Engineering a nanobody against nitrogen regulatory protein P-II

The starting design is a nanobody (VHH) with no reliably defined position on its target, nitrogen regulatory protein P-II. All structures and outcomes here are model predictions, untested by experiment.

Target sequence: MNEEPNVLITAFIKPNMEGHVVKALHDLPEFPGFTIDRIRGQGRGRGAGGQFHATEYNFSYQEHLQMQIVCREAISGEICSRIARAAWTGSKGDGIIFTQVVKNFLRIRTDGKQGGAPE

Starting nanobody: QVQLQESGGGLVEAGGSLRLSCLGSGLFGSFDFNGWFRQAPGKEREFVASIGSSGIDTNYADSVKGRFTISRDNAKNTVYLQMSSLKPEDTAVYYCAGMRLFEPPVWGQGTQVTVSS

Here is the predicted structure of the unmutated complex.
Amino acid sequence: MNEEPNVLITAFIKPNMEGHVVKALHDLPEFPGFTIDRIRGQGRGRGAGGQFHATEYNFSYQEHLQMQIVCREAISGEICSRIARAAWTGSKGDGIIFTQVVKNFLRIRTDGKQGGAPE
Amino acid sequence: QVQLQESGGGLVEAGGSLRLSCLGSGLFGSFDFNGWFRQAPGKEREFVASIGSSGIDTNYADSVKGRFTISRDNAKNTVYLQMSSLKPEDTAVYYCAGMRLFEPPVWGQGTQVTVSS
């Protein structure tokens, strides 16, 4: 059982920035892996550059990608920094990043530390 | 508190070069990354370039790749934007910005760059 804290990083990023973010993660010395999901939402700054007017026929949400990474806390800052920098356009809707403590972590195929043999 | 101050803007002919500087005061080393943005009259502010705290990881907007170079000098608390092969469409107010994770960005006041044809 590892004693090092794990964290869950969640990033909501613009879909057109996916390639930049994925490249930044692959450039890490140890690639952490990630999952991606398509999400829709409306951020806090929805009126900052214009008005959002929803009707039953023409409402719109801003589409984002949700990227999630479980990693050791010690490397989470670097991962967050690379995501944030790669996703940064300076415009509304650049997204958010937040972290949560992961109480327990298990790799389903094998989480064995007893000898390290794959298979 | 960290403040950012741009300098180096001005009028330059097309094809020319300028170097913008962004001097940070206070806890400049606290930024996780820095960047340059620009805003032309009647347009939204757009990304130009960014650089990580190590000075190695950089990103550029497609419109400036190969012509602009972002760099930083941590000893001088300064971020630079070296602009070359300037075009009239590069005319804008250029802003530098600093980002600390989980905090609002810090922006400078801007410096005007005007490229004459």

Residues are numbered sequentially along each chain, not by an antibody scheme. Every swap is made in the binder, and each mutant is built on the best design so far, the incumbent.

1. S50->R + I51->M + N59->D + F102->N alters the binding loops CDR2 and CDR3, where no contacts can yet be assigned. Judged against the incumbent, the set confers diminished predicted binding. The placement remains uncertain, leaving the loss unexplained.

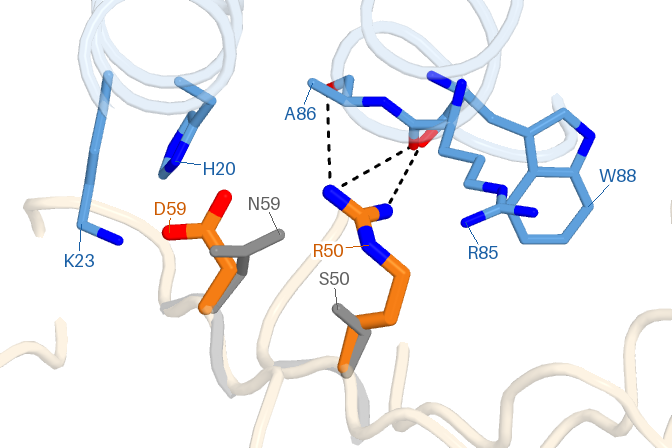
S50->R and N59->D near target H20, K23, R85, A86 and W88, with the old binder overlaid on the new pose, old side chains gray, new ones orange and target residues blue. These views use one predicted model apiece and draw its polar contacts as dashes; the text counts only contacts that most of the models share.

2. F33->R puts a positive charge in place of a CDR1 ring with no established partner. The mutant loses to the incumbent on predicted affinity, and offers no dependable structure to show why.

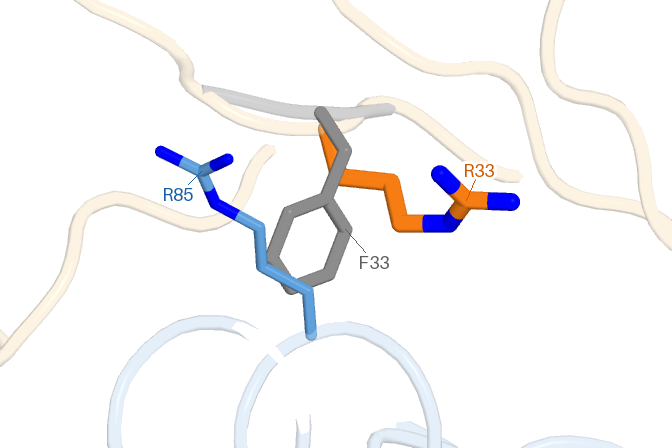
F33->R near target R85, with the old binder overlaid on the new pose.

3. D57->Y + M99->I + F102->W removes a CDR2 acid and reshapes two hydrophobic CDR3 residues. Predicted binding goes down. The binder still finds no definite site, and no single swap can be blamed.

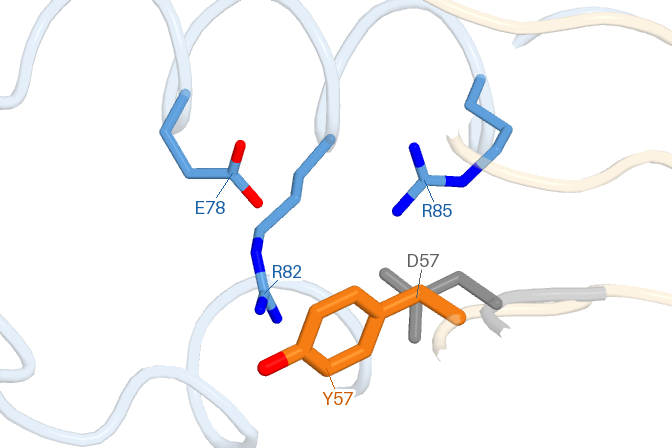
D57->Y near target E78, R82 and R85.

4. F33->W + N34->L + D57->E + F102->L changes all three loops. Together the swaps confer diminished computed binding, again without trustworthy contacts to interpret.

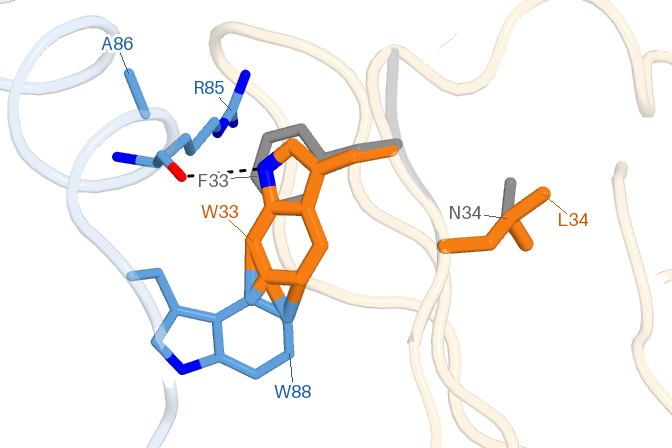
F33->W and N34->L near target R85, A86 and W88, with the old binder overlaid on the new pose.

5. F33->I keeps this CDR1 position hydrophobic but removes its ring. The mutant loses on predicted affinity. Its placement is unresolved, though the result hints that hydrophobicity alone is insufficient here.

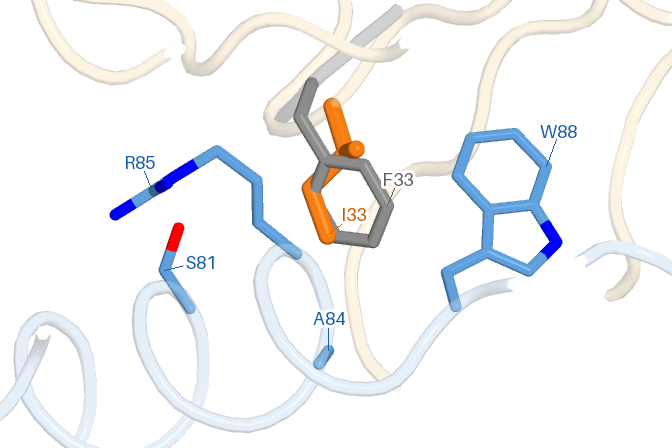
F33->I near target S81, A84, R85 and W88.

6. N59->W exchanges a small CDR2 amide for a bulky indole. Modelled binding falls, with no settled interface to supply a reason, and the starting design remains the incumbent.

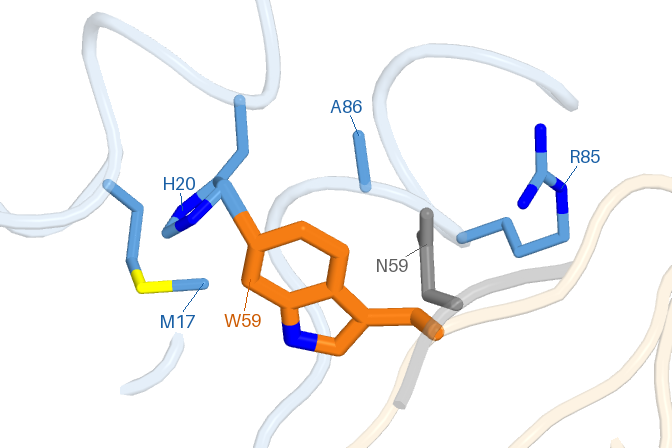
N59->W near target M17, H20, R85 and A86.

7. G52->N adds a polar side chain at a flexible point in CDR2. The swap confers improved predicted binding and is carried forward. The binder now takes a defined position, with N52 grazing target R85. So light a contact hardly explains the gain; an effect on loop shape is possible.

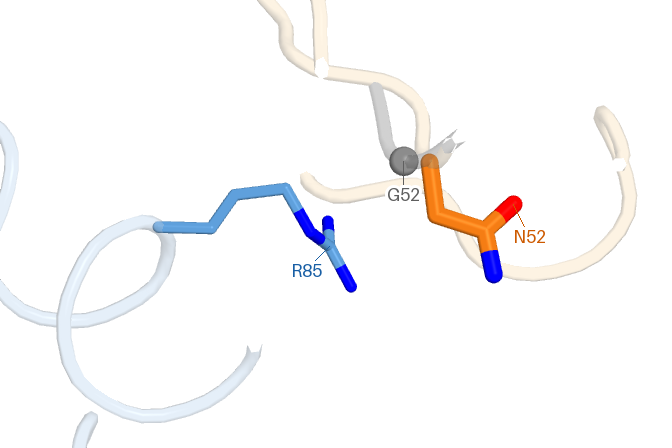
G52->N beside target R85.

8. S53->R + F102->W + P105->A changes two residues without lasting contacts, along with CDR3's F102, which brushes target C80, I97, F98 and T99. The mutant wins on predicted affinity and becomes the incumbent. W102 rests firmly against that same patch of helix and strand, A105 just reaches target W88, and R53 stays free. Binder R45 gains a backbone hydrogen bond to target S91, while binder L101 shifts from target S81 to G77. The larger ring plausibly fills the patch better, but its contribution is not isolated.

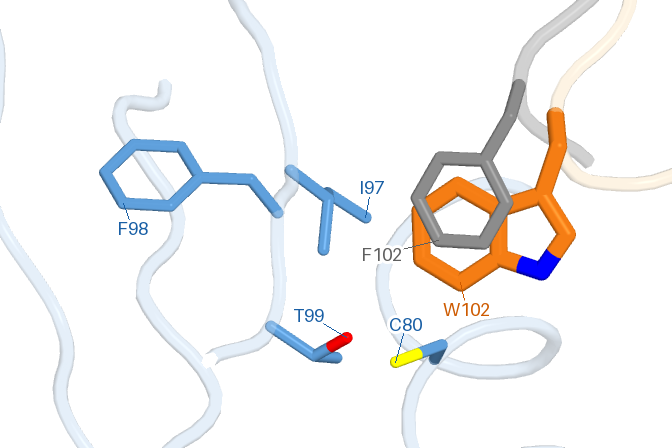
F102->W beside target C80, I97, F98 and T99.

9. M99->V shortens a CDR3 side chain that lies against target W88. Predicted binding goes up, and the swap is kept. V99 holds that contact, binder S50 joins it at W88, and binder L101 regains target S81, although the hydrogen bond from binder R45 is lost. A compact, branched residue may let the binder close more snugly around the tryptophan.

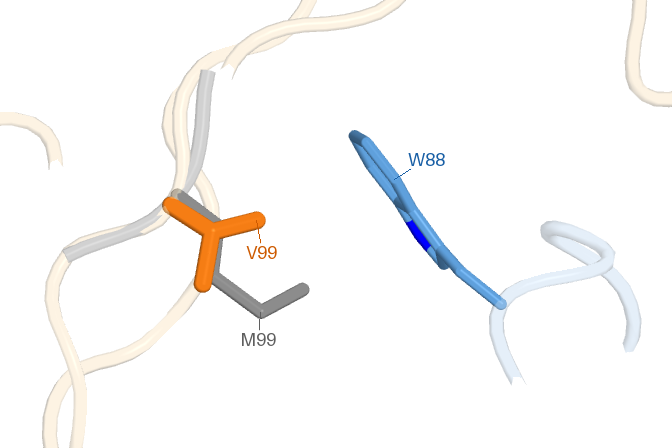
M99->V beside target W88.

10. D57->R reverses the charge of a CDR2 residue that holds target R85 through packing, a salt bridge and a backbone hydrogen bond. The swap confers diminished predicted binding. R57 forms a salt bridge with target D27 but gives up R85 and presses against the positive R82. These target arginines appear to prefer an acidic partner.

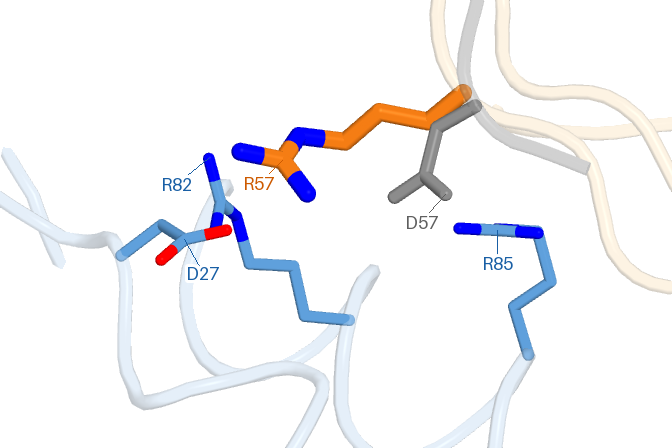
D57->R among target D27, R82 and R85.

11. F31->L trims a CDR1 residue that makes no consistent contact. The mutant ties on predicted affinity and is not kept. L31 also stays clear of the target, which probably explains the tolerance.

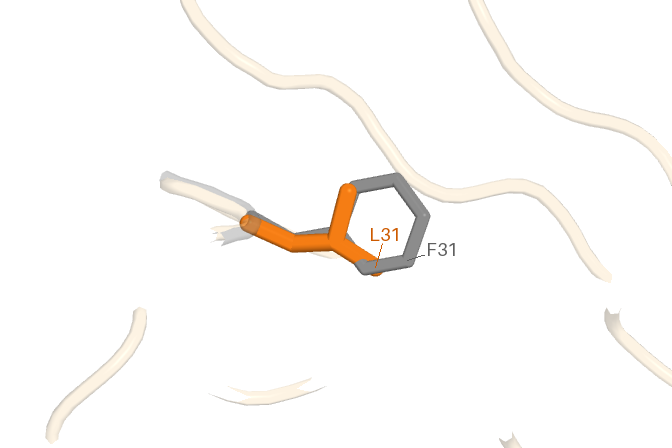
F31->L, with no target residue near enough to draw.

12. F33->S removes the ring now seated against target A84, R85 and W88. Predicted binding drops sharply, and the binder can no longer be placed reliably. Small, polar serine presumably cannot replace the broad surface that phenylalanine lays across the helix end and adjoining loop.

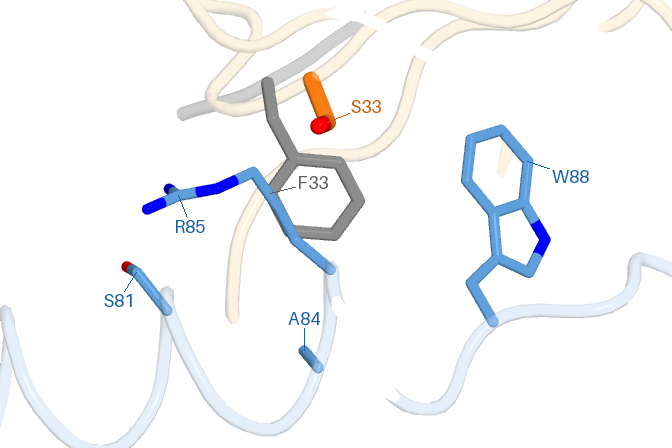
F33->S near target S81, A84, R85 and W88.

13. G35->S + D57->E + T58->R + L101->A spans the interface. G35 skims target W88, D57 pairs with target R85, T58 lightly touches that arginine, and L101 leans on target C80 and S81. The set confers greatly diminished predicted binding, and the defined placement disappears. Lost leucine packing or a new positive charge near R85 could contribute, but the effects cannot be separated.

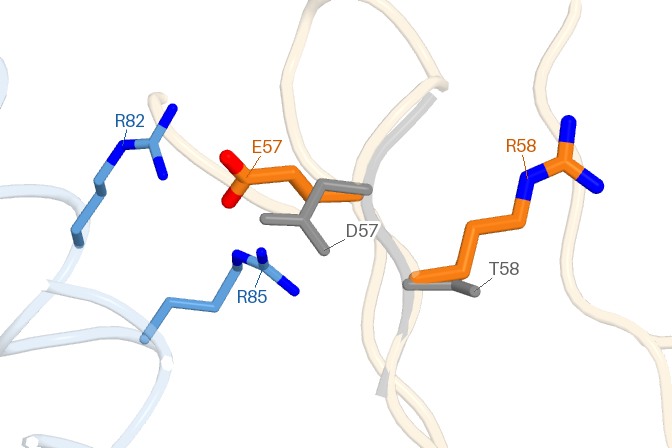
D57->E and T58->R near target R82 and R85, with the mutant overlaid on the earlier design's pose.

14. G35->Y + A97->I + L101->Q enlarges two small residues touching target W88 and puts a polar amide in place of the leucine on target C80 and S81. The mutant loses heavily on predicted affinity and has no dependable docked position. Crowding around W88 and loss of hydrophobic contact with the helix are both plausible causes.

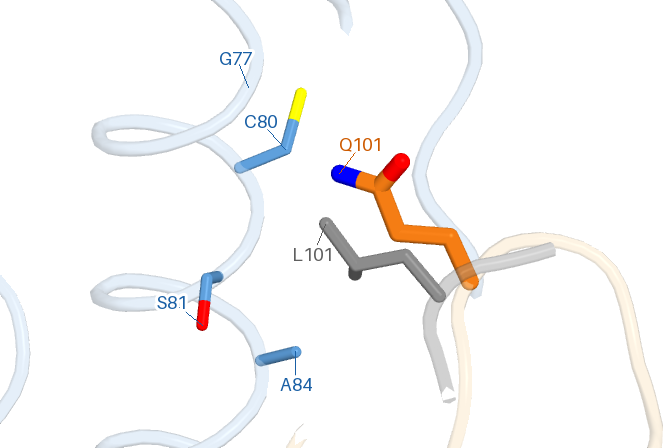
L101->Q near target G77, C80, S81 and A84.

15. D32->N + I51->V + N52->G + N59->G alters glancing contacts: D32 with target S81, the other three with target R85, and N59 also with A86. Predicted binding rises, and all four swaps are kept. The light contacts persist except at A86, and binder D57 now lies against target R82. Smaller CDR2 side chains may help the acid approach. Position 52 is glycine again, so asparagine is dispensable in this setting.

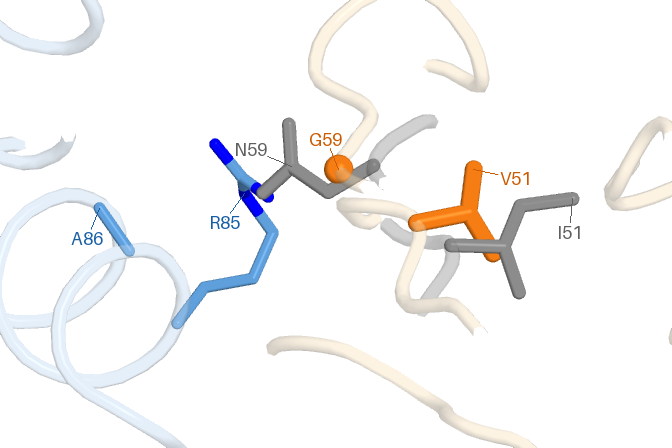
N59->G and I51->V near target R85 and A86.

16. E103->S removes a CDR3 charge that has no regular partner on the target. The swap confers essentially no change in predicted binding and is set aside. S103 is equally unengaged, suggesting that this position contributes little.

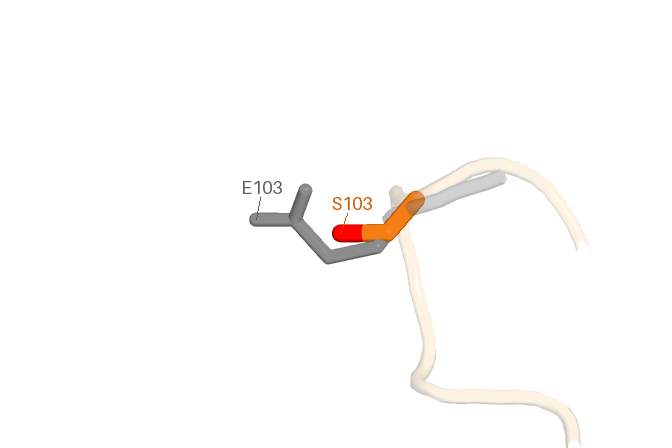
E103->S, with no target residue near enough to draw.

17. F33->L + G59->R + V99->M replaces the ring on target A84, R85 and W88, a glycine grazing R85, and the valine on W88. The mutant loses by a wide margin on predicted affinity, and its placement becomes uncertain. Ring loss and the return of methionine both fit earlier results, and arginine may repel R85, but their shares are unknown.

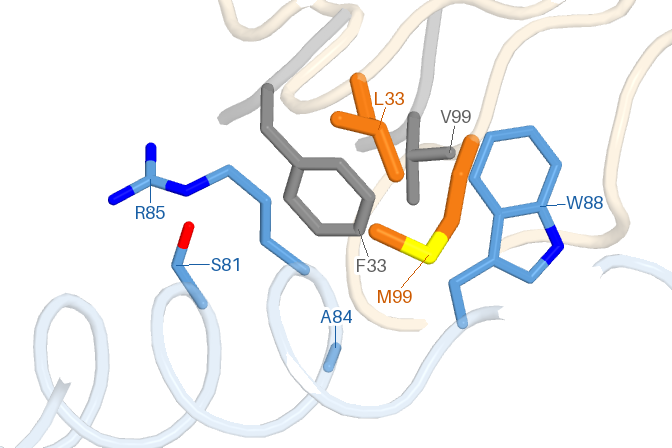
F33->L and V99->M near target S81, A84, R85 and W88.

18. T58->M changes a CDR2 residue joined to target R85 by a backbone hydrogen bond. Predicted binding stays about level, so threonine remains. M58 only brushes R85, which suggests that the bond is not critical.

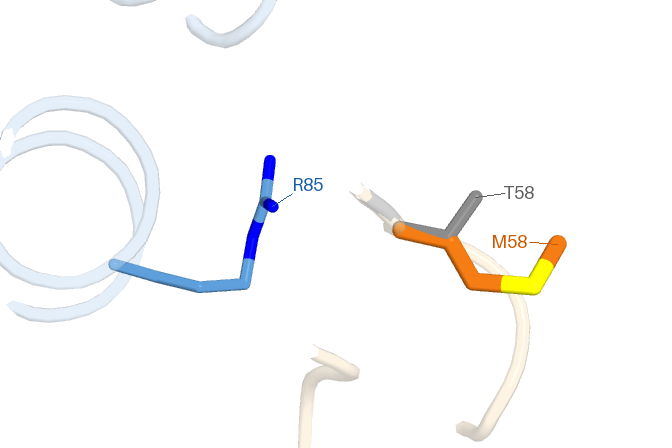
T58->M beside target R85.

19. G29->N + F31->L + G35->A changes two CDR1 residues away from the interface and the glycine skimming target W88. The set confers improved predicted binding and is adopted. A35 now nestles against W88, as do binder A105 and W107, while binder S50 leaves it. N29 and L31 make no stable contact, and F31->L alone is neutral, so the methyl added at position 35 is the likeliest cause, though it is never tested separately.

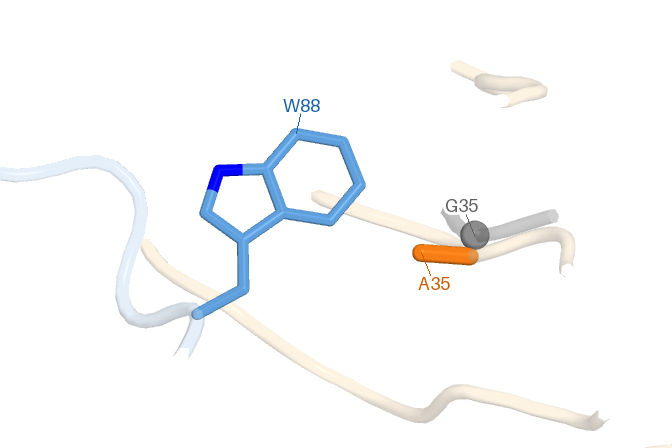
G35->A beside target W88.

Mutant 19 is the best design overall, with far better predicted binding than the start and a confidently modelled interface. It carries G29->N + F31->L + D32->N + G35->A + I51->V + S53->R + N59->G + M99->V + F102->W + P105->A.

Final nanobody: QVQLQESGGGLVEAGGSLRLSCLGSGLFNSLNFNAWFRQAPGKEREFVASVGRSGIDTGYADSVKGRFTISRDNAKNTVYLQMSSLKPEDTAVYYCAGVRLWEPAVWGQGTQVTVSS

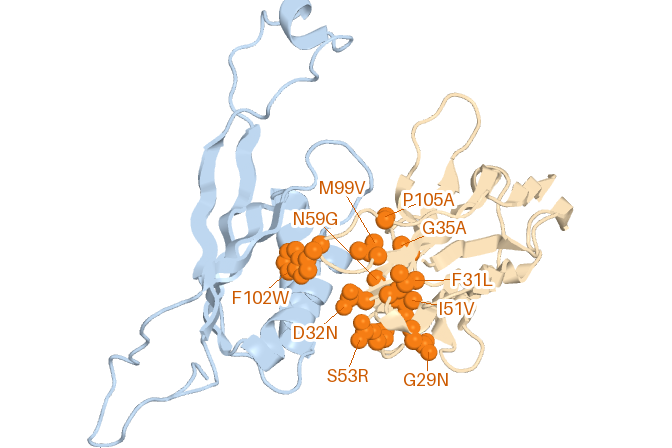
The final complex, with the target pale blue, the binder pale orange and side chains that differ from the start as orange spheres.

The predictions favor a hydrophobic pocket around the target's loop residue W88. Compact binder residues A35, A97, V99 and A105 line it, together with the rings of F33 and framework F37 and W107, while framework F47 covers neighboring target T89. Binder F33 also reaches target A84 and R85, and every mutant that replaces it fares worse.

Along the target helix, the models favor an acid at binder position 57, forming salt bridges to R82 and R85 despite the nearby target D27, with binder S50 hydrogen bonding to R85. They also favor substantial hydrophobic residues in CDR3: L101 against target G77, C80 and S81, and W102 against target C80, I97 and T99.

The clearest changes to avoid are removing the phenyl ring at binder position 33 and making position 57 positive. On the weaker evidence of combined swaps, the predictions also disfavor bulk at 35 and 97, arginine at 58 or 59, and a small or polar residue at 101.